The target was the UPF0223 protein YktA from Bacillus subtilis.

Target sequence: MEYQYPMNEDWTTEEAVDVIAFFQQVELAYEKGADREELLKAYRRFKEIVPGKAEEKKLCGEFEEQSTYSPYRTVKQARESDHAKIKM

Starting antibody Fv, numbered sequentially along each chain: VH: EVQLVQSGAEVKKPGSSVKVSCKASGGTFRNELTSWVRQAPGQGLEWMGVILPIYDKTNYAQKFQGRVTITADESTSTAYMELSSLRSEDTAVYYCARRVTPYDGLDASIYWGQGTLVTVSS VL: NFMLTQPHSVSESPGKTVTISCTRSSGSIRRNYVQWYQQRPGSAPTTVIYDDTIRPSGVPDRFSGSIDSSSNSASLTISGLKTEDEADYYCQSYDSSRDTGVFGGGTKLTVL

Predicted starting complex, target first:
């Protein structure tokens, strides 16, 4: 499936890459399994870039609409799991 | 395996243009930054610009604004840097560098191409 | 719009420890990632540290990166110096306001 990641034109290049990296961890979790520590690290960086809950919900909703993958459920499972690998 | 292979050395006349290619293998090229850096003989590294291919997002150092164009071809995983209106002080080794993030077992790092010598002389 | 200032050269004996500084002239050093590159004569650069402190796979653990907010600087520390560590070292960071990269001037490390 080919789609674009959500984008905010106000992000610097460093920020844009880090947001993409978070959504890639969500993809990896659904497709092959993601390392729990890497996924949570990417999410913390994503939250530094997108601290507001309304904007987070908007971006994650746009991603889920295009990909069918849920960033919310993925992060929730990573927080709650004892496993080193998160597979959705 | 992550690899960057650049096009071969070139000799150019002042006033002409050069286009250097950088072919990437491994990783997810469209989601990764590719930067261009040059090094004049006996000098340090000088940052020229960057592209994020998925959005065709480019940024250039002010010194090169108006003379440099960085592009990417996702179908071949190849980045290009074109520098126009060449002068003798543009003689340098030109490098591409690629930021690879952890994905699908790849080792995260910044990887460098082998460099392309561009000589500008009459 | 800032500079990254490195010492022009440093030297130290094999087995000892050297630290190369990289001082940011304006804005916080913590605002943007700092990378460290090693370049041996006649060779392309290679990455020894990225994102402030992370060592790529294959880089010896005697290489380490750190950030000091009080001096507004990054540092590359190389312990247990070996003759093969003799090289030029560059720090690099980003200017968020211009969204462009910035290199330090480079430091020549001599291992005597």
């Amino acid at each position: 499936m080919e789609y674009q990641y959500p984008m905010n034109e106000d992000w610097t290049t460093e920020e844009a890459v880090d947001v993409i990296a978070f959504f890639q961890q969500v993809e990896l979790a659904y497709e092959k399994g993601a390392d729990r520590e890497e996924l949570l690290k990417a999410y913390r960086r994503f939250k530094e870039i997108v601290p507001g809950k309304a904007e987070e919900k908007k971006l994650c909703g746009e991603f889920e609409e295009q990909s069918t993958y849920s960033p919310y459920r993925t992060v929730k499972q990573a927080r709650e799991s004892d496993h080193a690998k998160i597979k959705m | 395996e992550v690899q960057l292979v650049q096009s071969g050395a070139e000799v150019k006349k002042p006033g002409s243009s050069v286009k250097v290619s950088c072919k990437a293998s491994g990783g997810t090229f469209r989601n990764e930054l590719t930067s261009w850096v040059r090094q004049a003989p006996g000098q340090g590294l000088e940052w020229m610009g960057v592209i994020l291919p998925i959005y065709d997002k480019t940024n250039y150092a002010q010194k090169f604004q108006g003379r440099v164009t960085i592009t990417a071809d996702e179908s071949t995983s190849t980045a290009y840097m074109e520098l126009s209106s060449l002068r003798s002080e543009d003689t340098a080794v030109y490098y591409c560098a690629r930021r690879v993030t952890p994905y699908d077992g790849l080792d995260a790092s910044i990887y460098w191409g082998q460099g392309t010598l561009v000589t500008v002389s009459s | 719009n800032f500079m990254l200032t490195q010492p022009h050269s440093v030297s130290e004996s094999p087995g000892k420890t050297v630290t190369i500084s990289c001082t940011r002239s304006s804005g916080s050093i913590r605002r943007n990632y700092v990378q460290w590159y090693q370049q041996r004569p006649g060779s392309a650069p290679t990455t020894v540290i990225y994102d402030d402190t992370i060592r790529p796979s294959g880089v010896p653990d005697r290489f380490s990166g750190s950030i000091d907010s009080s001096s507004n600087s990054a540092s590359l520390t190389i312990s247990g110096l070996k003759t093969e560590d003799e090289a030029d070292y560059y720090c690099q960071s980003y200017d968020s306001s211009r969204d462009t990269g910035v290199f330090g001037g480079g430091t020549k490390l001599t291992v005597l």

All structures and outcomes here were computed predictions, and none was tested by experiment.

Step 1 made heavy Asn31Met and light Asn32Lys/Tyr94Lys in the starting design, which served as the reference. Heavy Asn31, in CDR-H1, had rested against target Ile20 and Gln24, while light Asn32 had hydrogen-bonded to target Glu14 and light Tyr94 had packed against it. The variant ranked far lower and was dropped. Heavy Met31 lay against target Tyr5 and Ile20, and light Lys94 formed a salt bridge with Glu14, but light Lys32 found no lasting partner. Lost hydrogen bonds, including one from heavy Thr28 to target Gln24, may have outweighed the new charge pair.

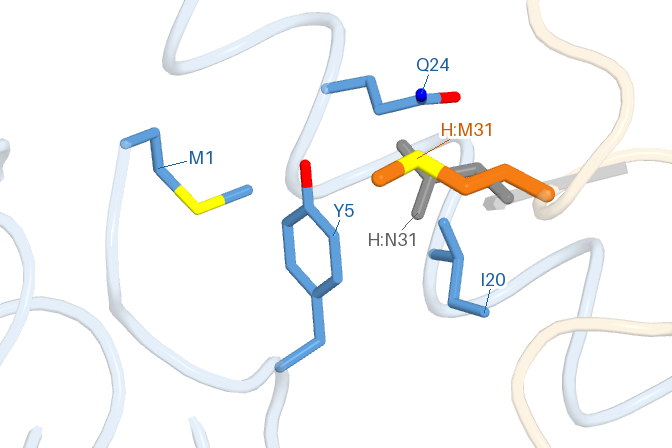
Heavy Asn31Met near target Tyr5, Ile20 and Gln24, with the old side chain gray, the new one orange and target residues blue. Only one of the repeated predictions is pictured each time, with dashes for its possible hydrogen bonds; only those that persist from model to model count as bonds in the text.

Step 2 tried heavy Lys57Thr alone, at a CDR-H2 position where the lysine had leaned on target Thr13. It ranked lower than the reference. Threonine only grazed Thr13, and heavy Leu52 lost contact with target Ile20. The short, branched side chain probably could not span the distance that lysine had covered.

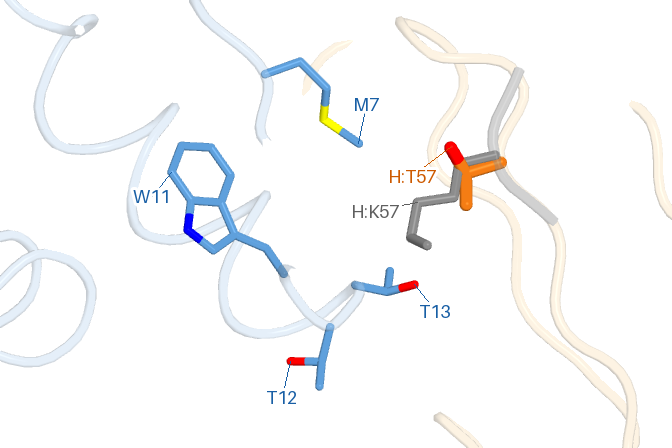
Heavy Lys57Thr beside target Trp11, Thr12 and Thr13.

Step 3 combined heavy Asn31Val/Leu52Met/Lys57Trp. On the target, Asn31 had touched Ile20 and Gln24, Leu52 had touched Val17 and Ile20, and Lys57 had met Thr13. The combination ranked lower. Val31 reached target Tyr5 and Ile20, Met52 added Ala16, and Trp57 spread over Trp11, Thr12 and Ala16. Hydrogen bonds from heavy Thr28, heavy Tyr55 and light Tyr33 were lost, so the added nonpolar packing may have come at the expense of polar contacts.

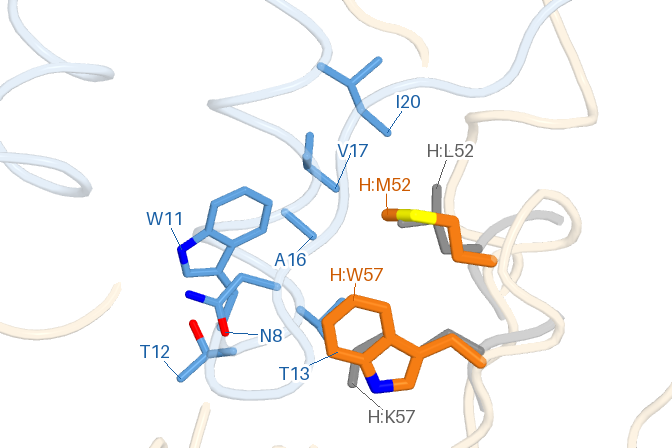
Heavy Leu52Met/Lys57Trp with target Trp11, Thr12, Thr13, Ala16, Val17 and Ile20.

Step 4 introduced heavy Tyr103Pro and light Tyr94His/Gly101Tyr. Heavy Tyr103, in CDR-H3, had lain against the target's helical Gln24 and Leu28. In CDR-L3, Tyr94 had touched target Glu14 and Gly101 had made no consistent contact. This design ranked higher and became the reference. Heavy Pro103 kept both packing partners and added a backbone hydrogen bond to target Gln25, perhaps because its ring held the loop in a suitable shape. Light His94 stayed on Glu14, and light Tyr101 both packed against that glutamate and hydrogen-bonded to it. Heavy Lys57 also gained a hydrogen bond to the backbone of target Trp11. This step alone could not divide the credit.

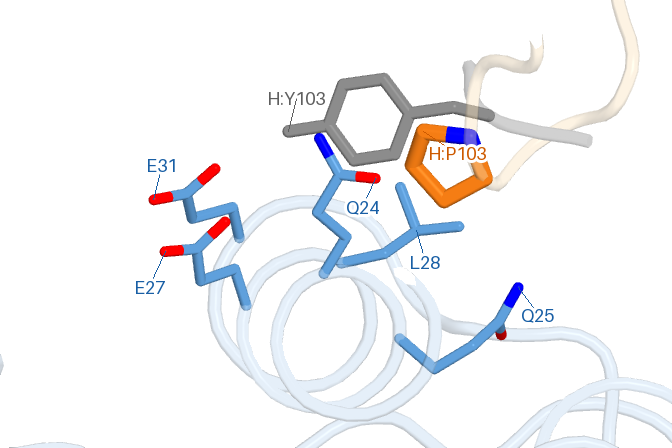
Heavy Tyr103Pro beside target Gln24, Gln25 and Leu28.

Step 5 made heavy Arg30Phe and light Asp99Leu/Tyr101Thr. In the new reference, heavy Arg30 had formed a salt bridge with target Glu2 and a hydrogen bond to the Tyr3 backbone. Light Asp99 had sat against target Thr12 and hydrogen-bonded to both the backbone and side chain of Thr13, and light Tyr101 had held Glu14. The result ranked far lower. The antibody could not be placed reliably, which left no new contacts to interpret. Removing polar anchors from both chains at once was a plausible cause.

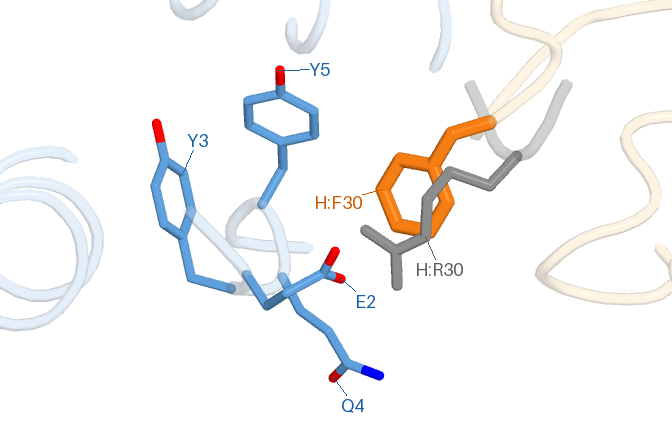
Heavy Arg30Phe with target Glu2, Tyr3, Gln4 and Tyr5.

Step 6 tested heavy Thr101Ser/Pro103Leu and light Tyr101Ser. Heavy Thr101 had brushed target Gln24, heavy Pro103 had engaged Gln24, Gln25 and Leu28, and light Tyr101 had bonded to Glu14. Against the reference, it ranked lower. Heavy Ser101 skimmed target Ala21, heavy Leu103 kept only Gln24, and light Ser101 had no stable contact. Serine was probably too short to reach Glu14, and the missing Gln25 bond may have added to the cost.

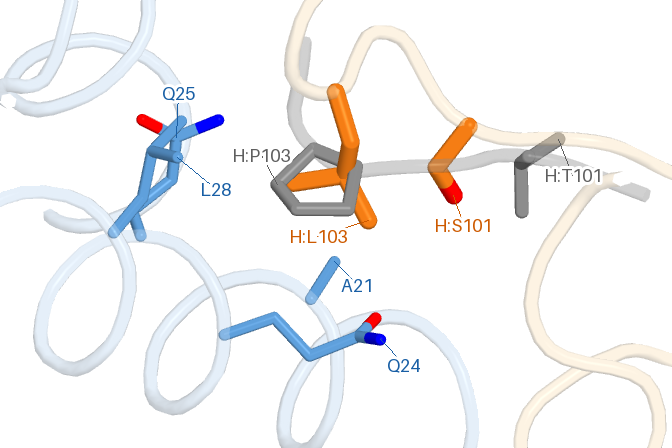
Heavy Thr101Ser/Pro103Leu near target Ala21, Gln24, Gln25 and Leu28.

Step 7 brought in heavy Ile54Asn/Asn59Leu/Pro103Leu. Ile54 had packed against target Tyr5, Asn59 had hydrogen-bonded to target Thr13, and Pro103 had sat on the helix around Gln25. The design ranked far lower. The antibody shifted on the target, with heavy Asn54 making a backbone hydrogen bond to target Gln4 and both new leucines making only glancing contacts. A leucine side chain cannot replace the bond to Thr13, which may have helped unsettle the pose.

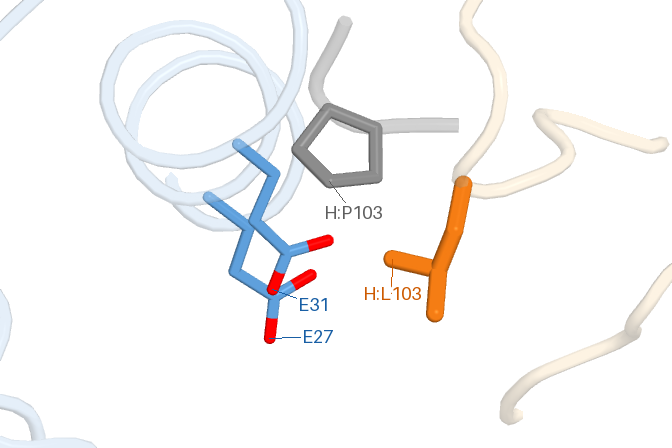
Heavy Pro103Leu near target Glu27 and Glu31, with the old binder superimposed on the new pose.

Step 8 was the single reversion heavy Pro103Tyr, removing the proline that had packed against target Gln24 and Leu28 and bonded to Gln25. With tyrosine restored, the design ranked lower. The packing survived, but the backbone hydrogen bond did not. This isolated a contribution from proline and suggested that loop geometry mattered more here than side-chain size.

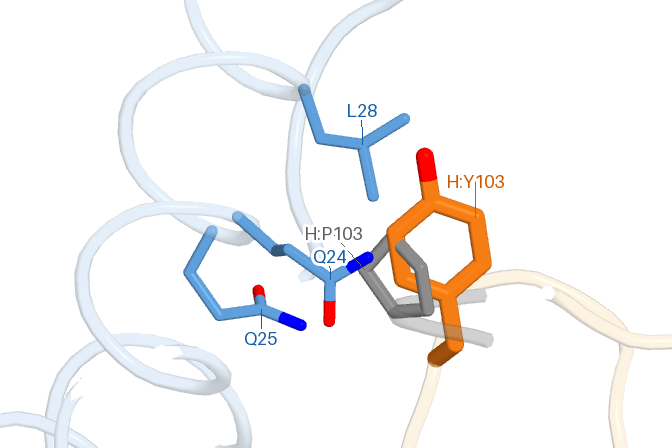
Heavy Pro103Tyr with target Gln24, Gln25 and Leu28.

Step 9 combined heavy Asn31Leu/Lys57Gln/Pro103Val. Asn31 had touched target Tyr5, Lys57 had bonded to the target Trp11 backbone while lying along Thr12 and Thr13, and Pro103 had held its helix contacts. These substitutions together ranked far lower. Leu31 reached target Tyr5, Ile20 and Gln24, but Gln57 retained only Thr13, and Val103 scarcely met Gln24. The lost bonds to Trp11 and Gln25 seemed the likeliest explanation.

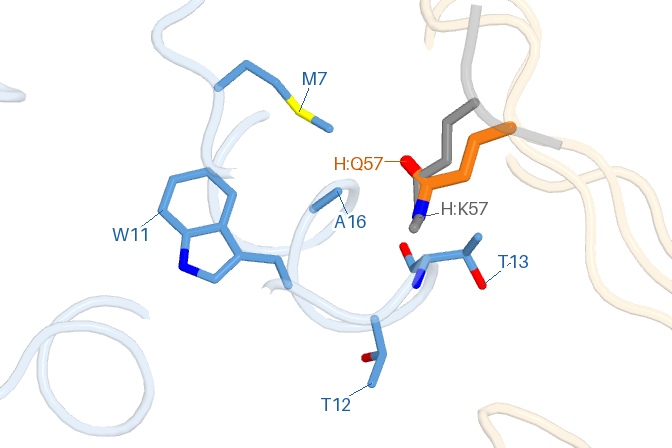
Heavy Lys57Gln beside target Trp11, Thr12 and Thr13.

Step 10 paired heavy Asn31Leu/Pro103Tyr with light His94Tyr. Heavy Asn31 had contacted target Tyr5, heavy Pro103 the patch around Gln25, and light His94 the side of Glu14. This variant ranked lower. Heavy Leu31 again covered target Tyr5, Ile20 and Gln24, and light Tyr94 added a hydrogen bond to target Thr12. Heavy Tyr103 lacked the Gln25 bond, and step 8 suggested that this reversion could account for the decline.

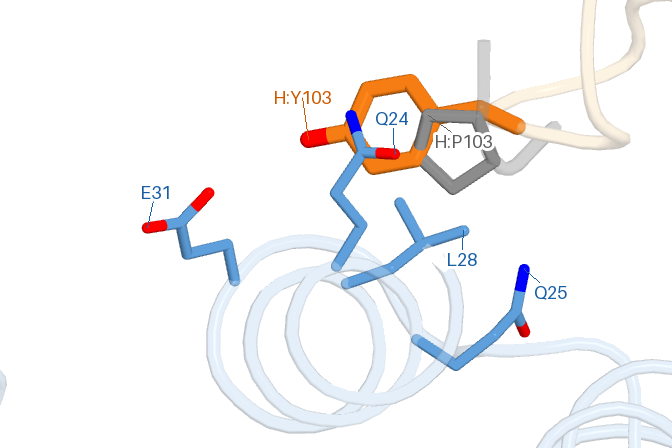
Heavy Pro103Tyr near target Gln24, Gln25, Leu28 and Glu31.

Step 11 made heavy Thr28Ser/Pro103Tyr and light Asp52Asn. Of the old residues, only the proline had engaged the target consistently, at Gln24, Gln25 and Leu28. The reference ranked higher than this variant and was kept. Heavy Ser28 gained a hydrogen bond to target Gln24, heavy Tyr103 touched only Gln24, and light Asn52 in CDR-L2 remained without a partner. The new bond apparently did not make up for the proline.

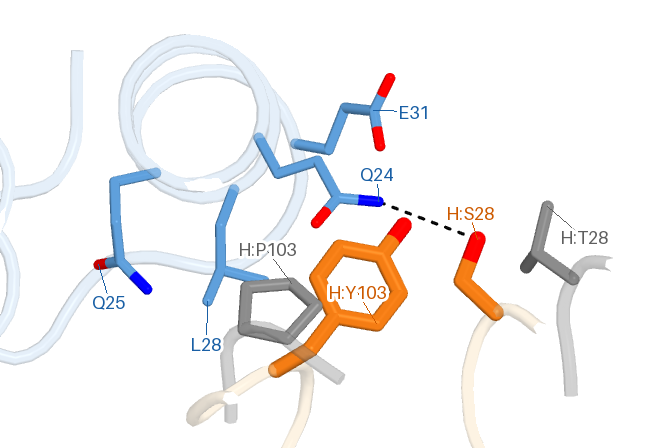
Heavy Thr28Ser/Pro103Tyr with target Gln24, Gln25 and Leu28.

Step 12 tried light Tyr101Lys alone, replacing a ring that had packed against target Glu14 and hydrogen-bonded to it. The two designs ranked about level, and tyrosine was retained. Lysine formed a salt bridge with the same glutamate. The position seemed to accept either a neutral hydrogen-bond donor or a positive charge, provided the side chain reached the carboxylate.

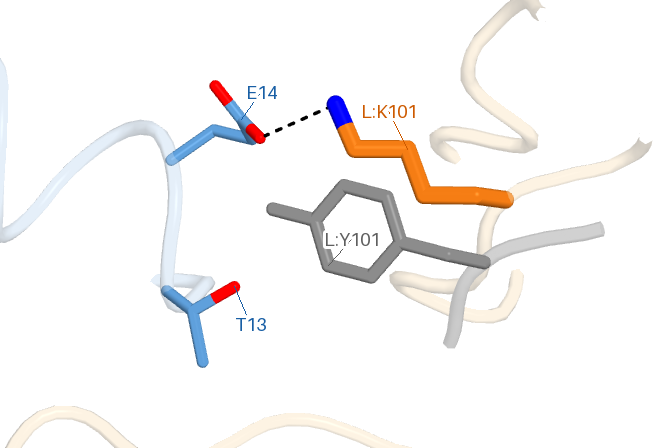
Light Tyr101Lys beside target Thr13 and Glu14.

Step 13 introduced heavy Tyr55Phe and light Tyr33Pro/Ser97Lys. Heavy Tyr55, in CDR-H2, had nestled among target Tyr5, Pro6, Met7, Ala16 and Ile20, with a hydrogen bond to the Pro6 backbone. Light Tyr33 had only brushed target Glu14, and light Ser97 had lacked a regular contact. The variant ranked higher and took over as the reference. Heavy Phe55 kept all the packing without the hydrogen bond, suggesting that the hydroxyl was dispensable in this largely nonpolar patch between loop and helix. Neither new light residue held the target, but heavy Arg99 gained a salt bridge with Glu14. The benefit may have been indirect and could not be assigned to one substitution.

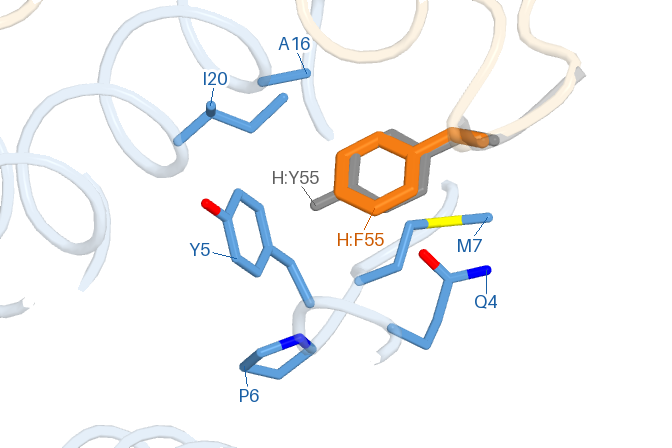
Heavy Tyr55Phe among target Tyr5, Pro6, Met7, Ala16 and Ile20.

Step 14 tested heavy Val50Asn/Arg99Ile and light Asp99Thr. Heavy Val50 had grazed target Thr13, heavy Arg99 had paired with Glu14, and light Asp99 had hydrogen-bonded to Thr13. The design ranked far lower, and no dependable pose emerged. As in step 5, light Asp99 and a partner of Glu14 had been removed together. That pointed to this end of the target helix as an anchor, although neither step isolated the aspartate.

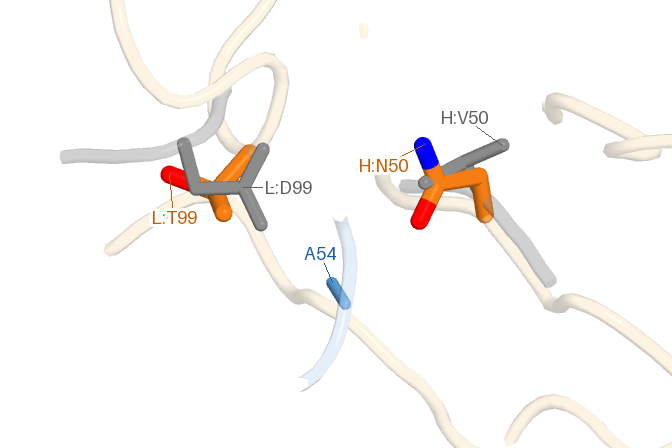
Light Asp99Thr and heavy Val50Asn with target Ala54, the old binder superimposed on the new pose.

Step 15 combined heavy Asn31Leu/Thr58Ile/Pro103Tyr. In this reference Asn31 had touched target Ile20, Thr58 had made no persistent contact, and Pro103 had kept its hold on target Gln24, Gln25 and Leu28. The set ranked lower. Leu31 spanned target Tyr5, Ile20 and Gln24, Ile58 found no partner, and Tyr103 met target Met1 and Gln24. Giving up the proline, along with its Gln25 and Leu28 contacts, was again the probable cost.

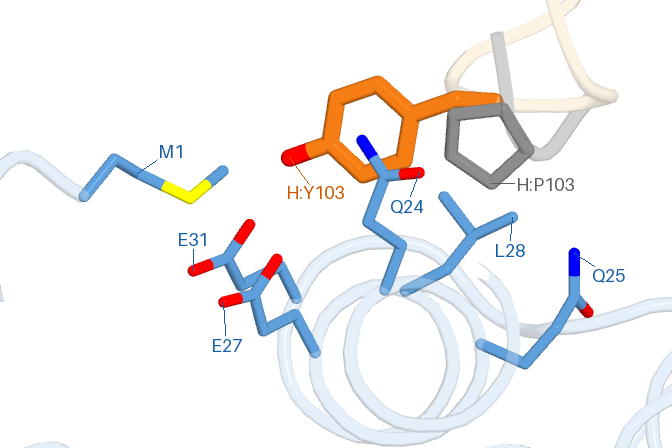
Heavy Pro103Tyr near target Met1, Gln24, Gln25 and Leu28.

Step 16 made heavy Phe55Ile and light His94Tyr/Tyr101Arg. Heavy Phe55 had filled the patch between the target's loop and helix, and both light residues had contacted target Glu14. The ranking hardly moved, so the reference stayed. Heavy Ile55 kept only target Met7. Light Tyr94 added a hydrogen bond to target Thr12, while light Arg101 bonded to Thr13 and formed a salt bridge with Glu14. Polar gains on the light chain may have offset the reduced packing on the heavy chain.

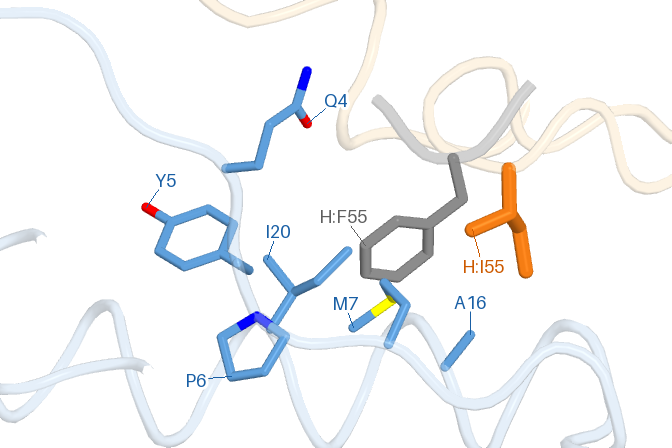
Heavy Phe55Ile with target Tyr5, Pro6, Met7, Ala16 and Ile20.

Step 17 tried heavy Lys57Asn alone. The lysine had run along target Thr12 and Thr13 and hydrogen-bonded to the Trp11 backbone. This one substitution ranked far lower. Asparagine made only faint contact with Thr13, and neighbouring heavy Leu52 and Ile54 lost contacts too. Polarity alone appeared insufficient, and the site probably favored lysine's long, flexible chain with an amine at its tip.

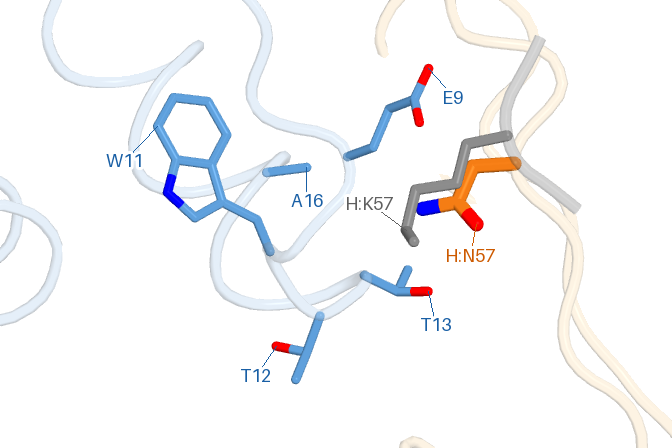
Heavy Lys57Asn beside target Trp11, Thr12 and Thr13.

Step 18 made heavy Asn31Leu by itself, where asparagine had touched only target Ile20. It ranked slightly higher and became the reference. Leucine contacted target Tyr5, Ile20 and Gln24, and its nonpolar side chain probably suited the aromatic and aliphatic surface there. The small gain suggested that the declines in steps 9, 10 and 15 had come from the accompanying substitutions.

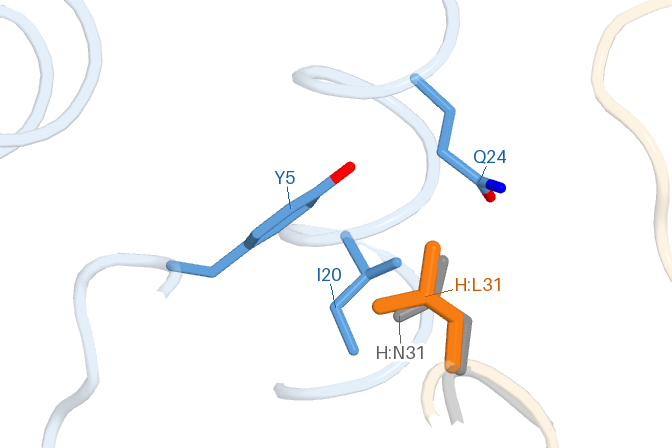
Heavy Asn31Leu with target Tyr5, Ile20 and Gln24.

The design from step 18 was the best overall. It ranked far higher than the start and had a confidently predicted interface. It carried heavy Asn31Leu/Tyr55Phe/Tyr103Pro and light Tyr33Pro/Tyr94His/Ser97Lys/Gly101Tyr.

Final sequence: VH: EVQLVQSGAEVKKPGSSVKVSCKASGGTFRLELTSWVRQAPGQGLEWMGVILPIFDKTNYAQKFQGRVTITADESTSTAYMELSSLRSEDTAVYYCARRVTPPDGLDASIYWGQGTLVTVSS VL: NFMLTQPHSVSESPGKTVTISCTRSSGSIRRNPVQWYQQRPGSAPTTVIYDDTIRPSGVPDRFSGSIDSSSNSASLTISGLKTEDEADYYCQSHDSKRDTYVFGGGTKLTVL

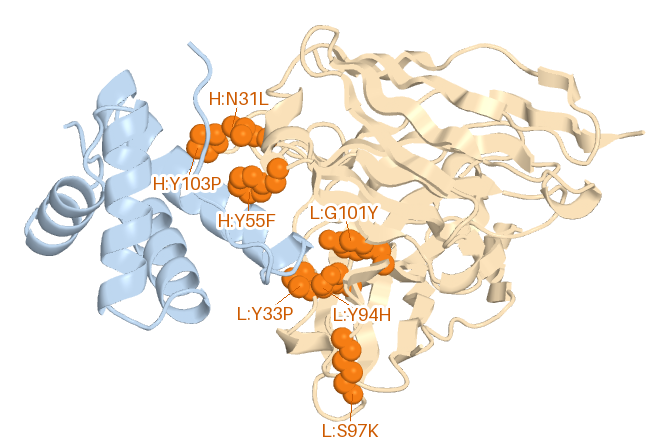
The whole final complex, with the target pale blue, the binder pale orange and side chains that differ from the start as orange spheres.

The predictions favored a binder that met the target stretch from Trp11 to Glu14 with polar side chains. Heavy Lys57 reached the Trp11 backbone, heavy Asn59 and light Asp99 bonded to Thr13, and heavy Arg99 joined light His94 and Tyr101 around Glu14. Light position 101 suited a long hydrogen-bond donor, with lysine about as good as tyrosine and arginine tolerated in combination. On the nonpolar patch around target Tyr5, Met7 and Ile20, the predictions favored hydrophobic packing from heavy Leu31, Leu52, Ile54 and Phe55, although only Leu31 was tested alone. Farther along the helix, at target Gln24, Gln25 and Leu28, they favored heavy Pro103 and its backbone hydrogen bond.

The clearest changes to avoid were replacements of heavy Lys57 or Pro103, since every variant that made one ranked lower. Short side chains at light position 101 and the loss of light Asp99 were also disfavored, though only in combined substitutions. Extra contacts elsewhere did not make up for losing the lysine or the proline.